Mutational analysis of a minibinder against a bacterial nucleoid-associated protein

The target was a bacterial nucleoid-associated protein, possibly a single domain of it, and the binder was a helical minibinder of 65 residues.

Target sequence: MFDQLKKMAELKKIQDSFKKELITIEKNGVRVVMNGNFEVQEINLNESLSKEVQEKILIQCLNEAKDNIQKTLAKNLMSSGFSF

Starting binder sequence: SKAEEKALFLVKKIVSQLKSGSEELIEEAAKTLEEFKKFVEENPNDFFKPLFLVVKELVKMKISQ

Folding the sequences together gives this model.
């Protein structure tokens, strides 16, 4: 019972730490903000660019944000003290 | 909940396998990751999928070393 409550609290702590992480990627005036739960928080477009170019750059920003946040969180998870 | 307990168990197992220094156990982490993938597919949750993606990256980083 007490071990169950401790494990649930541990998972909640990991979840909270994920949500606190933010990454911002900006390319040619296109800006994306993503949190560690992979939720996109903000998109700013550069309306002086053609629609096709904006879409291409946005895809790049989203993929780079996802990659960077995955790596950051993986390093954090590995450095945390899990014991069995 | 039992789903949350199993998610934590699988994640801790993968981390332990990757920290082991054993090539065999590190390879077994890929099998445990597939078990976790199936678990996430069977137990949709706002956090299990993000957690899986992070653990998947961890396994990928360790195997590519």
């Amino acid at each position: 019972m007490f071990d169950q409550l401790k494990k649930m609290a541990e998972l909640k702590k990991i979840q909270d730490s994920f949500k606190k992480e933010l990454i911002t990627i900006e390319k040619n005036g296109v800006r994306v903000v993503m949190n560690g739960n992979f939720e996109v928080q903000e998109i700013n477009l550069n309306e002086s660019l053609s629609k096709e170019v904006q879409e291409k750059i946005l895809i790049q920003c989203l993929n780079e944000a996802k990659d960077n946040i995955q790596k950051t969180l993986a390093k954090n998870l590995m450095s945390s003290g899990f014991s069995f | 909940s039992k789903a949350e307990e199993k998610a934590l168990f699988l994640v801790k197992k993968i981390v332990s396998q990757l920290k082991s220094g054993s090539e065999e156990l590190i390879e077994e982490a890929a099998k445990t990751l597939e078990e976790f993938k199936k678990f996430v597919e069977e137990n949709p949750n706002d956090f299990f999928k993000p957690l899986f993606l992070v653990v998947k990256e961890l396994v990928k980083m360790k195997i590519s070393q």

The site comprised the target's N-terminal helix (Q4 to F18), a loop bearing N37 and F38, a later helix (Q70 to S79) and the tail around F82. The binder faced it with helices 1 and 3. All structures and binding outcomes here are computed predictions, with no affinity measurements behind them. Each candidate carried binder mutations made on the incumbent, the best design up to that point.

Candidate 1. In terms of binding the target, V15L, F48V and V54G presumably made the binder far inferior to the starting design, which was kept. In helix 3, V54 had packed against target F18, F38, L73 and A74, whereas glycine only grazed the site. L15 added target F84 to its F82 contact, and V48 lost a marginal contact with target L11. Removing a side chain from a hydrophobic patch was the likeliest cost, although it was not tested alone.

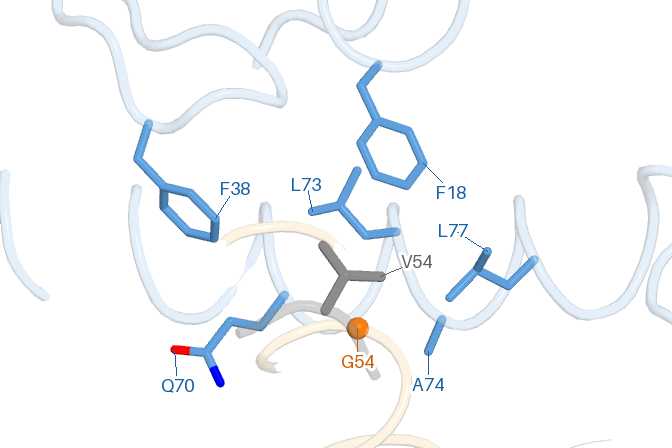
V54G is shown with target F18, F38, L73 and A74, with the old side chain in gray, the new in orange and target residues in blue. These views use one predicted model apiece and draw its polar contacts as dashes; a bond that most other predictions lack is treated as absent in the text.

Candidate 2. With A7V and P50N, predicted binding went up, and the pair was carried forward. Position 7, in helix 1, made no stable target contact before or after. In helix 3, P50 had lain against target N37 and F38, and N50 kept only F38. Binder L8 gained target L11, while L53 and V54 lost F38. The contacts did not explain the gain, though replacing proline may have relaxed the helix.

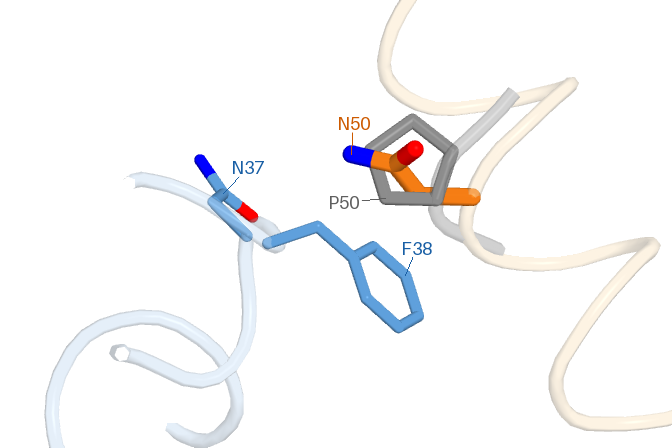
P50N is shown with target N37 and F38.

Candidate 3. For the K12L and K19R variant, the predicted strength of binding shrank, and the incumbent stood. Both positions lay in helix 1. L12 still touched target F84 but could not form the lysine's salt bridge to target E10. R19 stayed against target M78 and added a hydrogen bond to its backbone. The lost charge pair plausibly outweighed that addition.

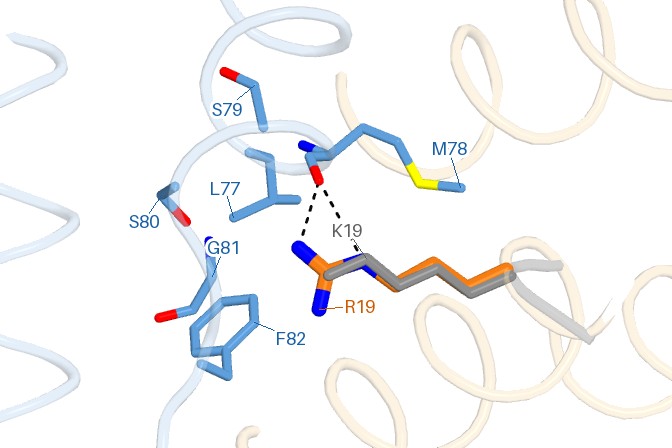
K19R is shown with target residues L77 to F82.

Candidate 4. V11A and L58A presumably made the binder superior to the incumbent, and both were adopted. In helix 1, V11 had only brushed target L77 and F82, whereas A11 packed against F82. In helix 3, A58 kept the leucine's contact with target M78 but lost A74. Smaller side chains may have let the helices sit closer to the target, though neither mutation could be credited separately.

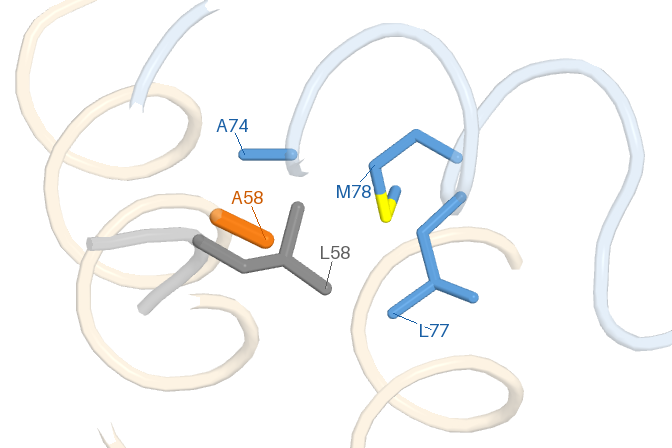
L58A is shown with target A74, L77 and M78.

Candidate 5. With E4K, K12R and K19E, all in helix 1, predicted binding went down, and the set was discarded. K4 still lay against target L11, and R12 preserved the contacts with target E10 and F82. E19 remained on target M78 but lost the hydrogen bond to its backbone. That loss may have mattered, since a carboxylate cannot donate a hydrogen bond to a carbonyl.

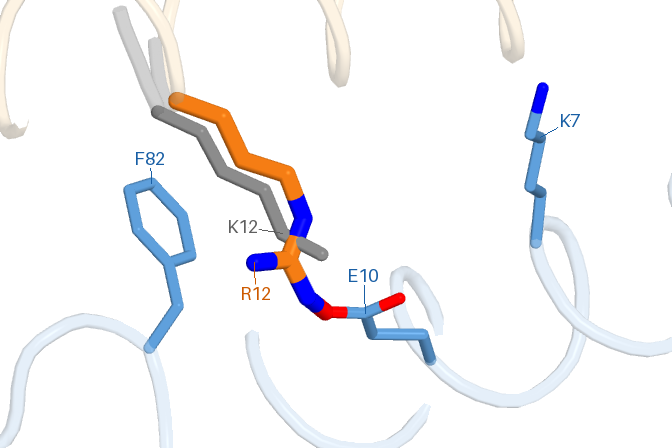
K12R is shown with target K7, E10 and F82.

Candidate 6. For the E4D, L8F and A11P variant, modelled binding weakened, leaving the incumbent in place. The shorter D4 no longer reached target L11 and only grazed M8. F8 kept target K7 and L11 but lost E10. P11 still touched target F82, but proline within helix 1 removed a backbone hydrogen-bond donor and may have distorted it.

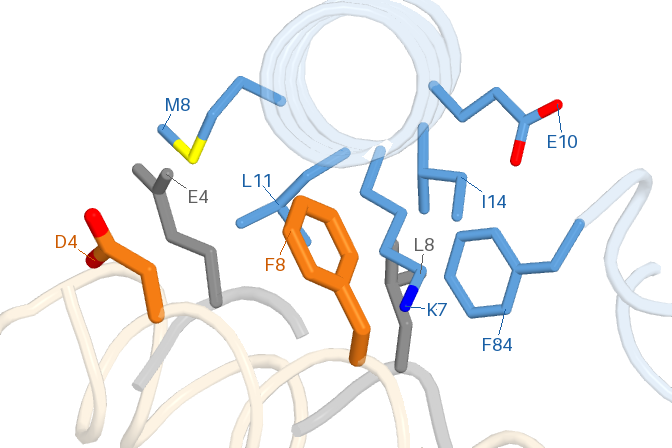
L8F and E4D are shown with target K7, M8, E10 and L11.

Candidate 7. As a ligand for the target, the L8V and L18F variant was presumably inferior to the incumbent and was dropped. V8 lost the leucine's contact with target E10. F18, in binder helix 1, added target L77 to M78, but binder K19 and A58 lost their packing on M78, and V54 lost target A74. The larger ring may have displaced its neighbors.

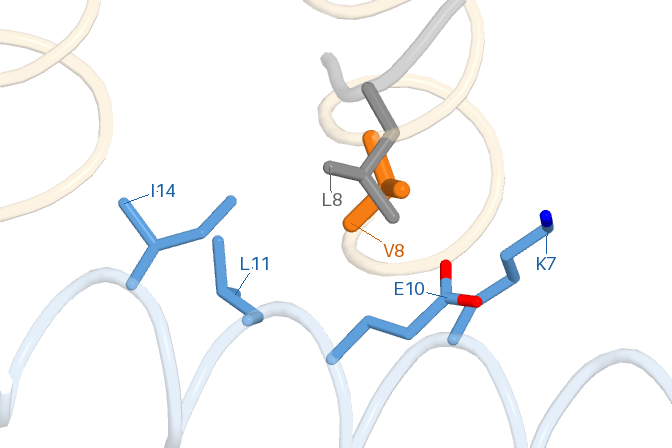
L8V is shown with target K7, E10, L11 and I14.

Candidate 8. With L8I and K19E, predicted binding fell, and neither was retained. Like valine, I8 touched target K7 and L11 but not E10, suggesting that β-branched side chains fitted this position less well. E19 again lost the hydrogen bond to the target M78 backbone. Either change could have been responsible.

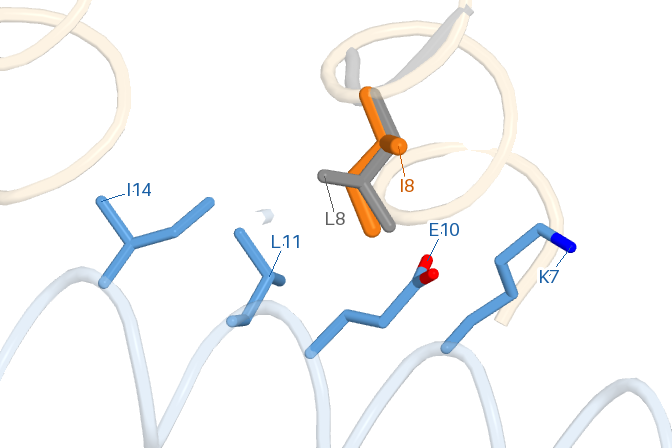
L8I is shown with target K7, E10, L11 and I14.

Candidate 9. For the S1A and L53V variant, the predicted strength of binding persisted at about the same level, and the incumbent was kept. At the binder's N-terminus, A1 packed on target Q4, and in helix 3, V53 packed on target Q70. The original residues had only skimmed these glutamines, so firmer contact at the rim apparently added little.

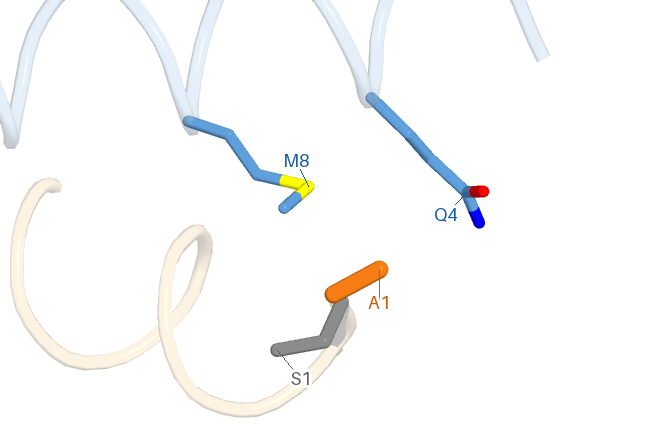
S1A is shown with target Q4 and M8.

Candidate 10. L51K and A58V, both in helix 3, presumably left the binder far inferior to the incumbent at binding, and were rejected. The complex could not be modelled reliably, so the new contacts were unknown. L51 had rested on target F18 and A58 on target M78. A charge against the aromatic ring, or a branched side chain in a tight space, could have disrupted docking.

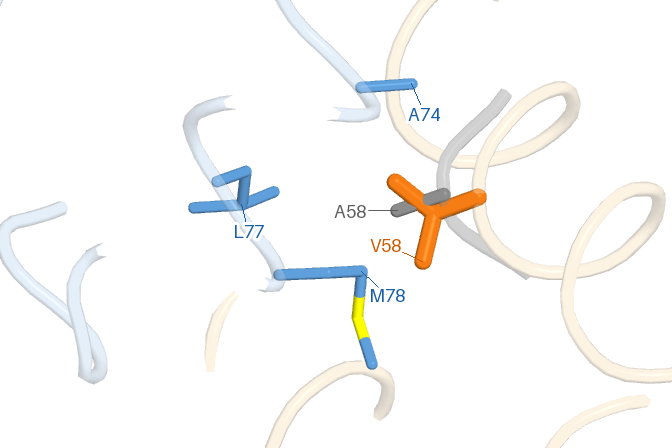
A58V is shown with target A74, L77 and M78.

Candidate 11. With L8F and L18M, predicted binding declined, and the incumbent remained. F8 kept target K7, E10 and L11 and added F82, while M18 stayed on target M78. However, binder K12 lost its salt bridge to target E10. The ring may have gained packing at the expense of that charge pair.

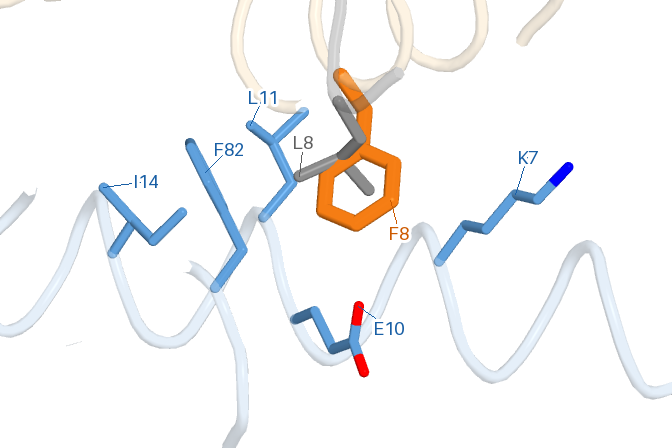
L8F is shown with target K7, E10, L11 and F82.

Candidate 12. For the K12R and F47Y variant, the predicted strength of binding shrank sharply, and the pair was set aside. R12 again kept target E10 and F82. In helix 3, F47 had nestled among target L11, I14, Q15 and F18, whereas Y47 retained only Q15. This largely hydrophobic pocket probably accommodated the hydroxyl poorly, although a cost from arginine was not excluded.

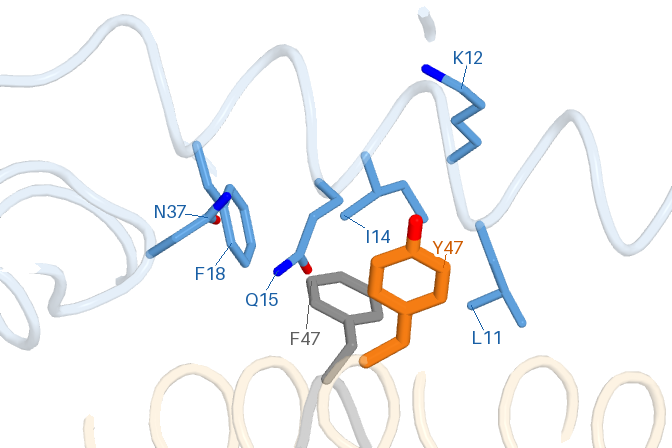
F47Y is shown with target L11, I14, Q15 and F18.

Candidate 13. E5V, L10F and V15I, all in helix 1, presumably made the binder superior in binding, and this design became the incumbent. V5 added target Q4 to the glutamate's contact with K7. I15 covered target L77 and F82, as valine had, and position 10 still had no stable target contact. Binder A58 gained target A74. Fuller nonpolar packing may have helped, but the contributions were not separable.

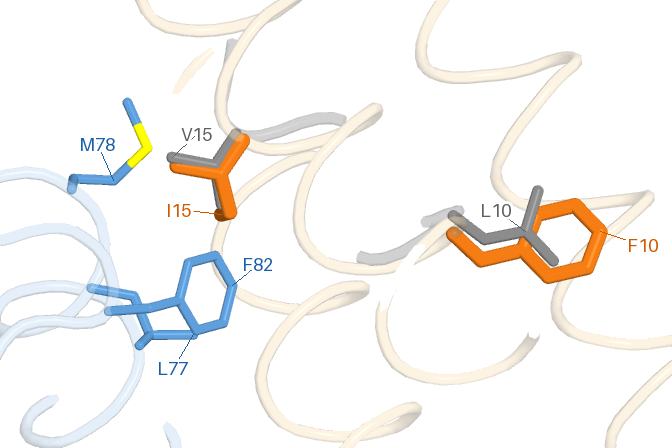
V15I and L10F are shown with target L77, M78 and F82.

Candidate 14. With S1L and V7Y, predicted binding dropped steeply, and both were discarded. L1 packed on target Q4 and M8, which serine had only grazed, while Y7 lost a faint contact with target L11. These small changes did not account for the decline. The bulky tyrosine may have disturbed the binder's own packing.

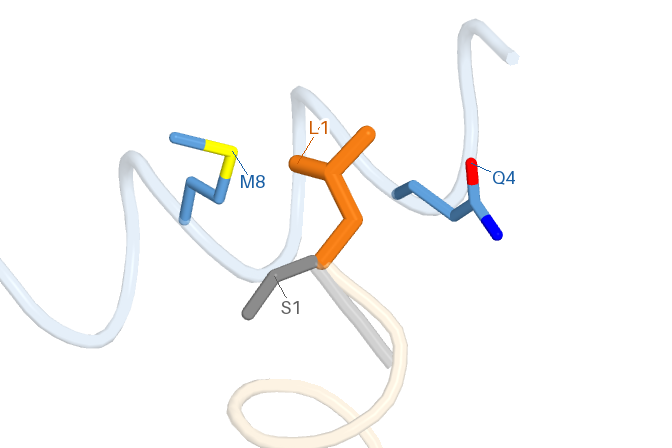
S1L is shown with target Q4 and M8.

Candidate 15. For the F9D and A30Q variant, modelled binding held roughly steady, and the incumbent was unchanged. F9, in helix 1, had made no stable target contact, whereas D9 formed a salt bridge with target K7. Binder K12 also no longer lay near that like charge. Position 30, in helix 2, stayed off the interface. The new charge pair was possibly too exposed to water to contribute much.

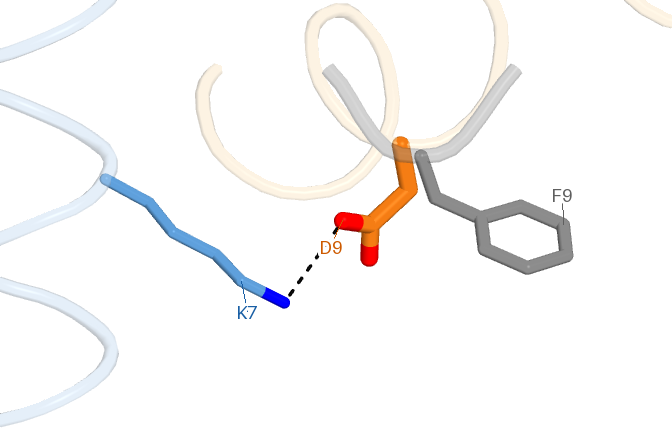
F9D is shown with target K7.

Candidate 16. V7Q, L18E and E57A presumably made the binder far inferior to the incumbent, and none was kept. No dependable model of the complex emerged. Previously, V7 had grazed target L11, L18 had packed on target M78, and E57, in helix 3, had lain along target Q70, K71 and A74. A charge beside the methionine and the truncation of E57 were both plausible causes.

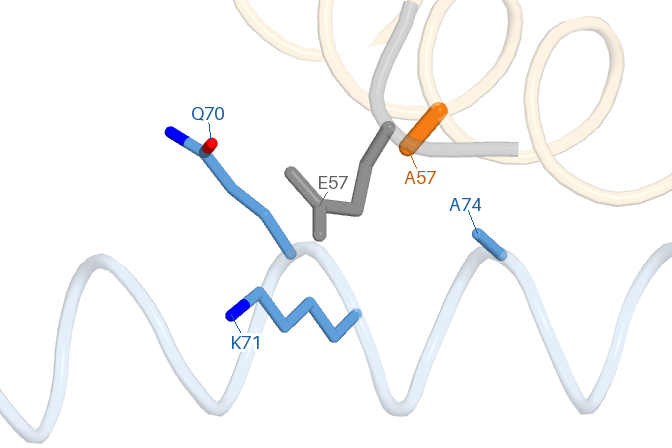
E57A is shown with target Q70, K71 and A74.

Candidate 17. With S1Q and A58L, predicted binding went down markedly, so the incumbent stood. Q1 made only slight contact with target Q4. L58 touched target A74 and M78, as alanine had, but binder L18 lost M78. Together with candidates 4 and 10, this suggested limited room at position 58, though an effect of S1Q remained possible.

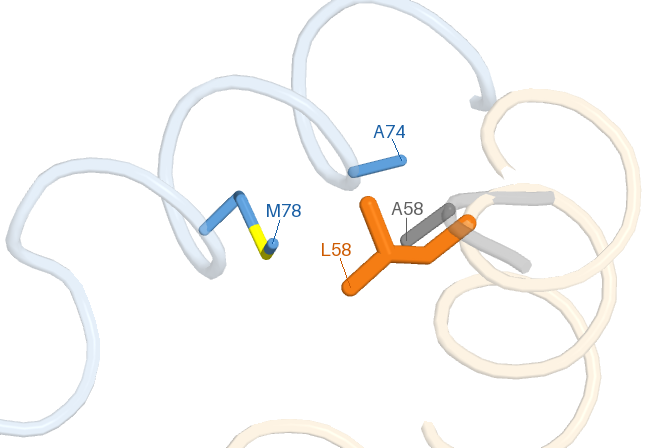
A58L is shown with target A74 and M78.

Candidate 18. For the K49H and M61E variant, the predicted strength of binding was about unchanged, and the incumbent was retained. In helix 3, position 49 had no stable target contact with either residue. M61 had packed on target K75, whereas E61 only brushed K71 and formed no salt bridge. The methionine contact thus appeared dispensable.

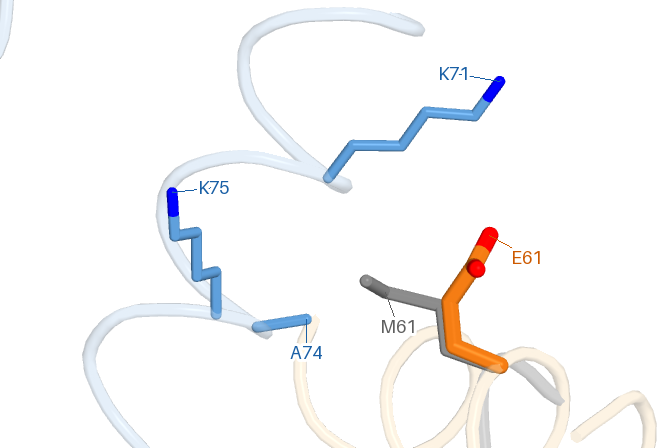
M61E is shown with target K71, A74 and K75.

The best design overall was candidate 13, which carried E5V, A7V, L10F, V11A, V15I, P50N and L58A. It was predicted to bind far better than the starting design, with a confidently modelled interface.

Final binder sequence: SKAEVKVLFFAKKIISQLKSGSEELIEEAAKTLEEFKKFVEENPNDFFKNLFLVVKEAVKMKISQ

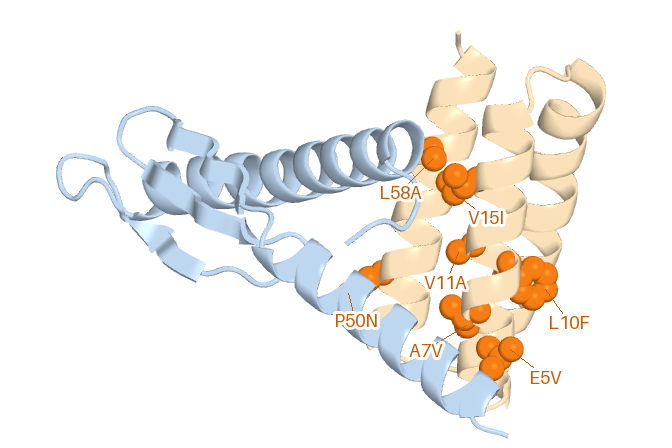
The final complex is shown with the target in pale blue, the binder in pale orange and side chains that differ from the start as orange spheres.

The predictions favored a closely fitted, mostly nonpolar interface, although mutations were always combined and single-position preferences remain inferences. In binder helix 3, they favored F47 in the pocket of target L11, I14, Q15 and F18, with L51 on target F18 and V54 against target F18, L73, A74 and L77. A small A58 suited target A74 and M78, flanked by the long side chain of E57, while N50 hydrogen-bonded to target N37. In helix 1, they favored V5 on target Q4 and K7, L8 across target K7, E10 and L11, A11 and I15 on target F82, and L18 on target M78. Binder K12 supplied a positive charge for target E10, and K19 a hydrogen-bond donor for the M78 backbone.

The predictions disfavored designs with a hydroxyl at binder position 47, charge at 18 or 51, glycine at 54, more bulk at 58, proline at 11, glutamate at 19, or replacements for V7, L8 or K12. Extra contacts at the rim brought no predicted benefit on their own.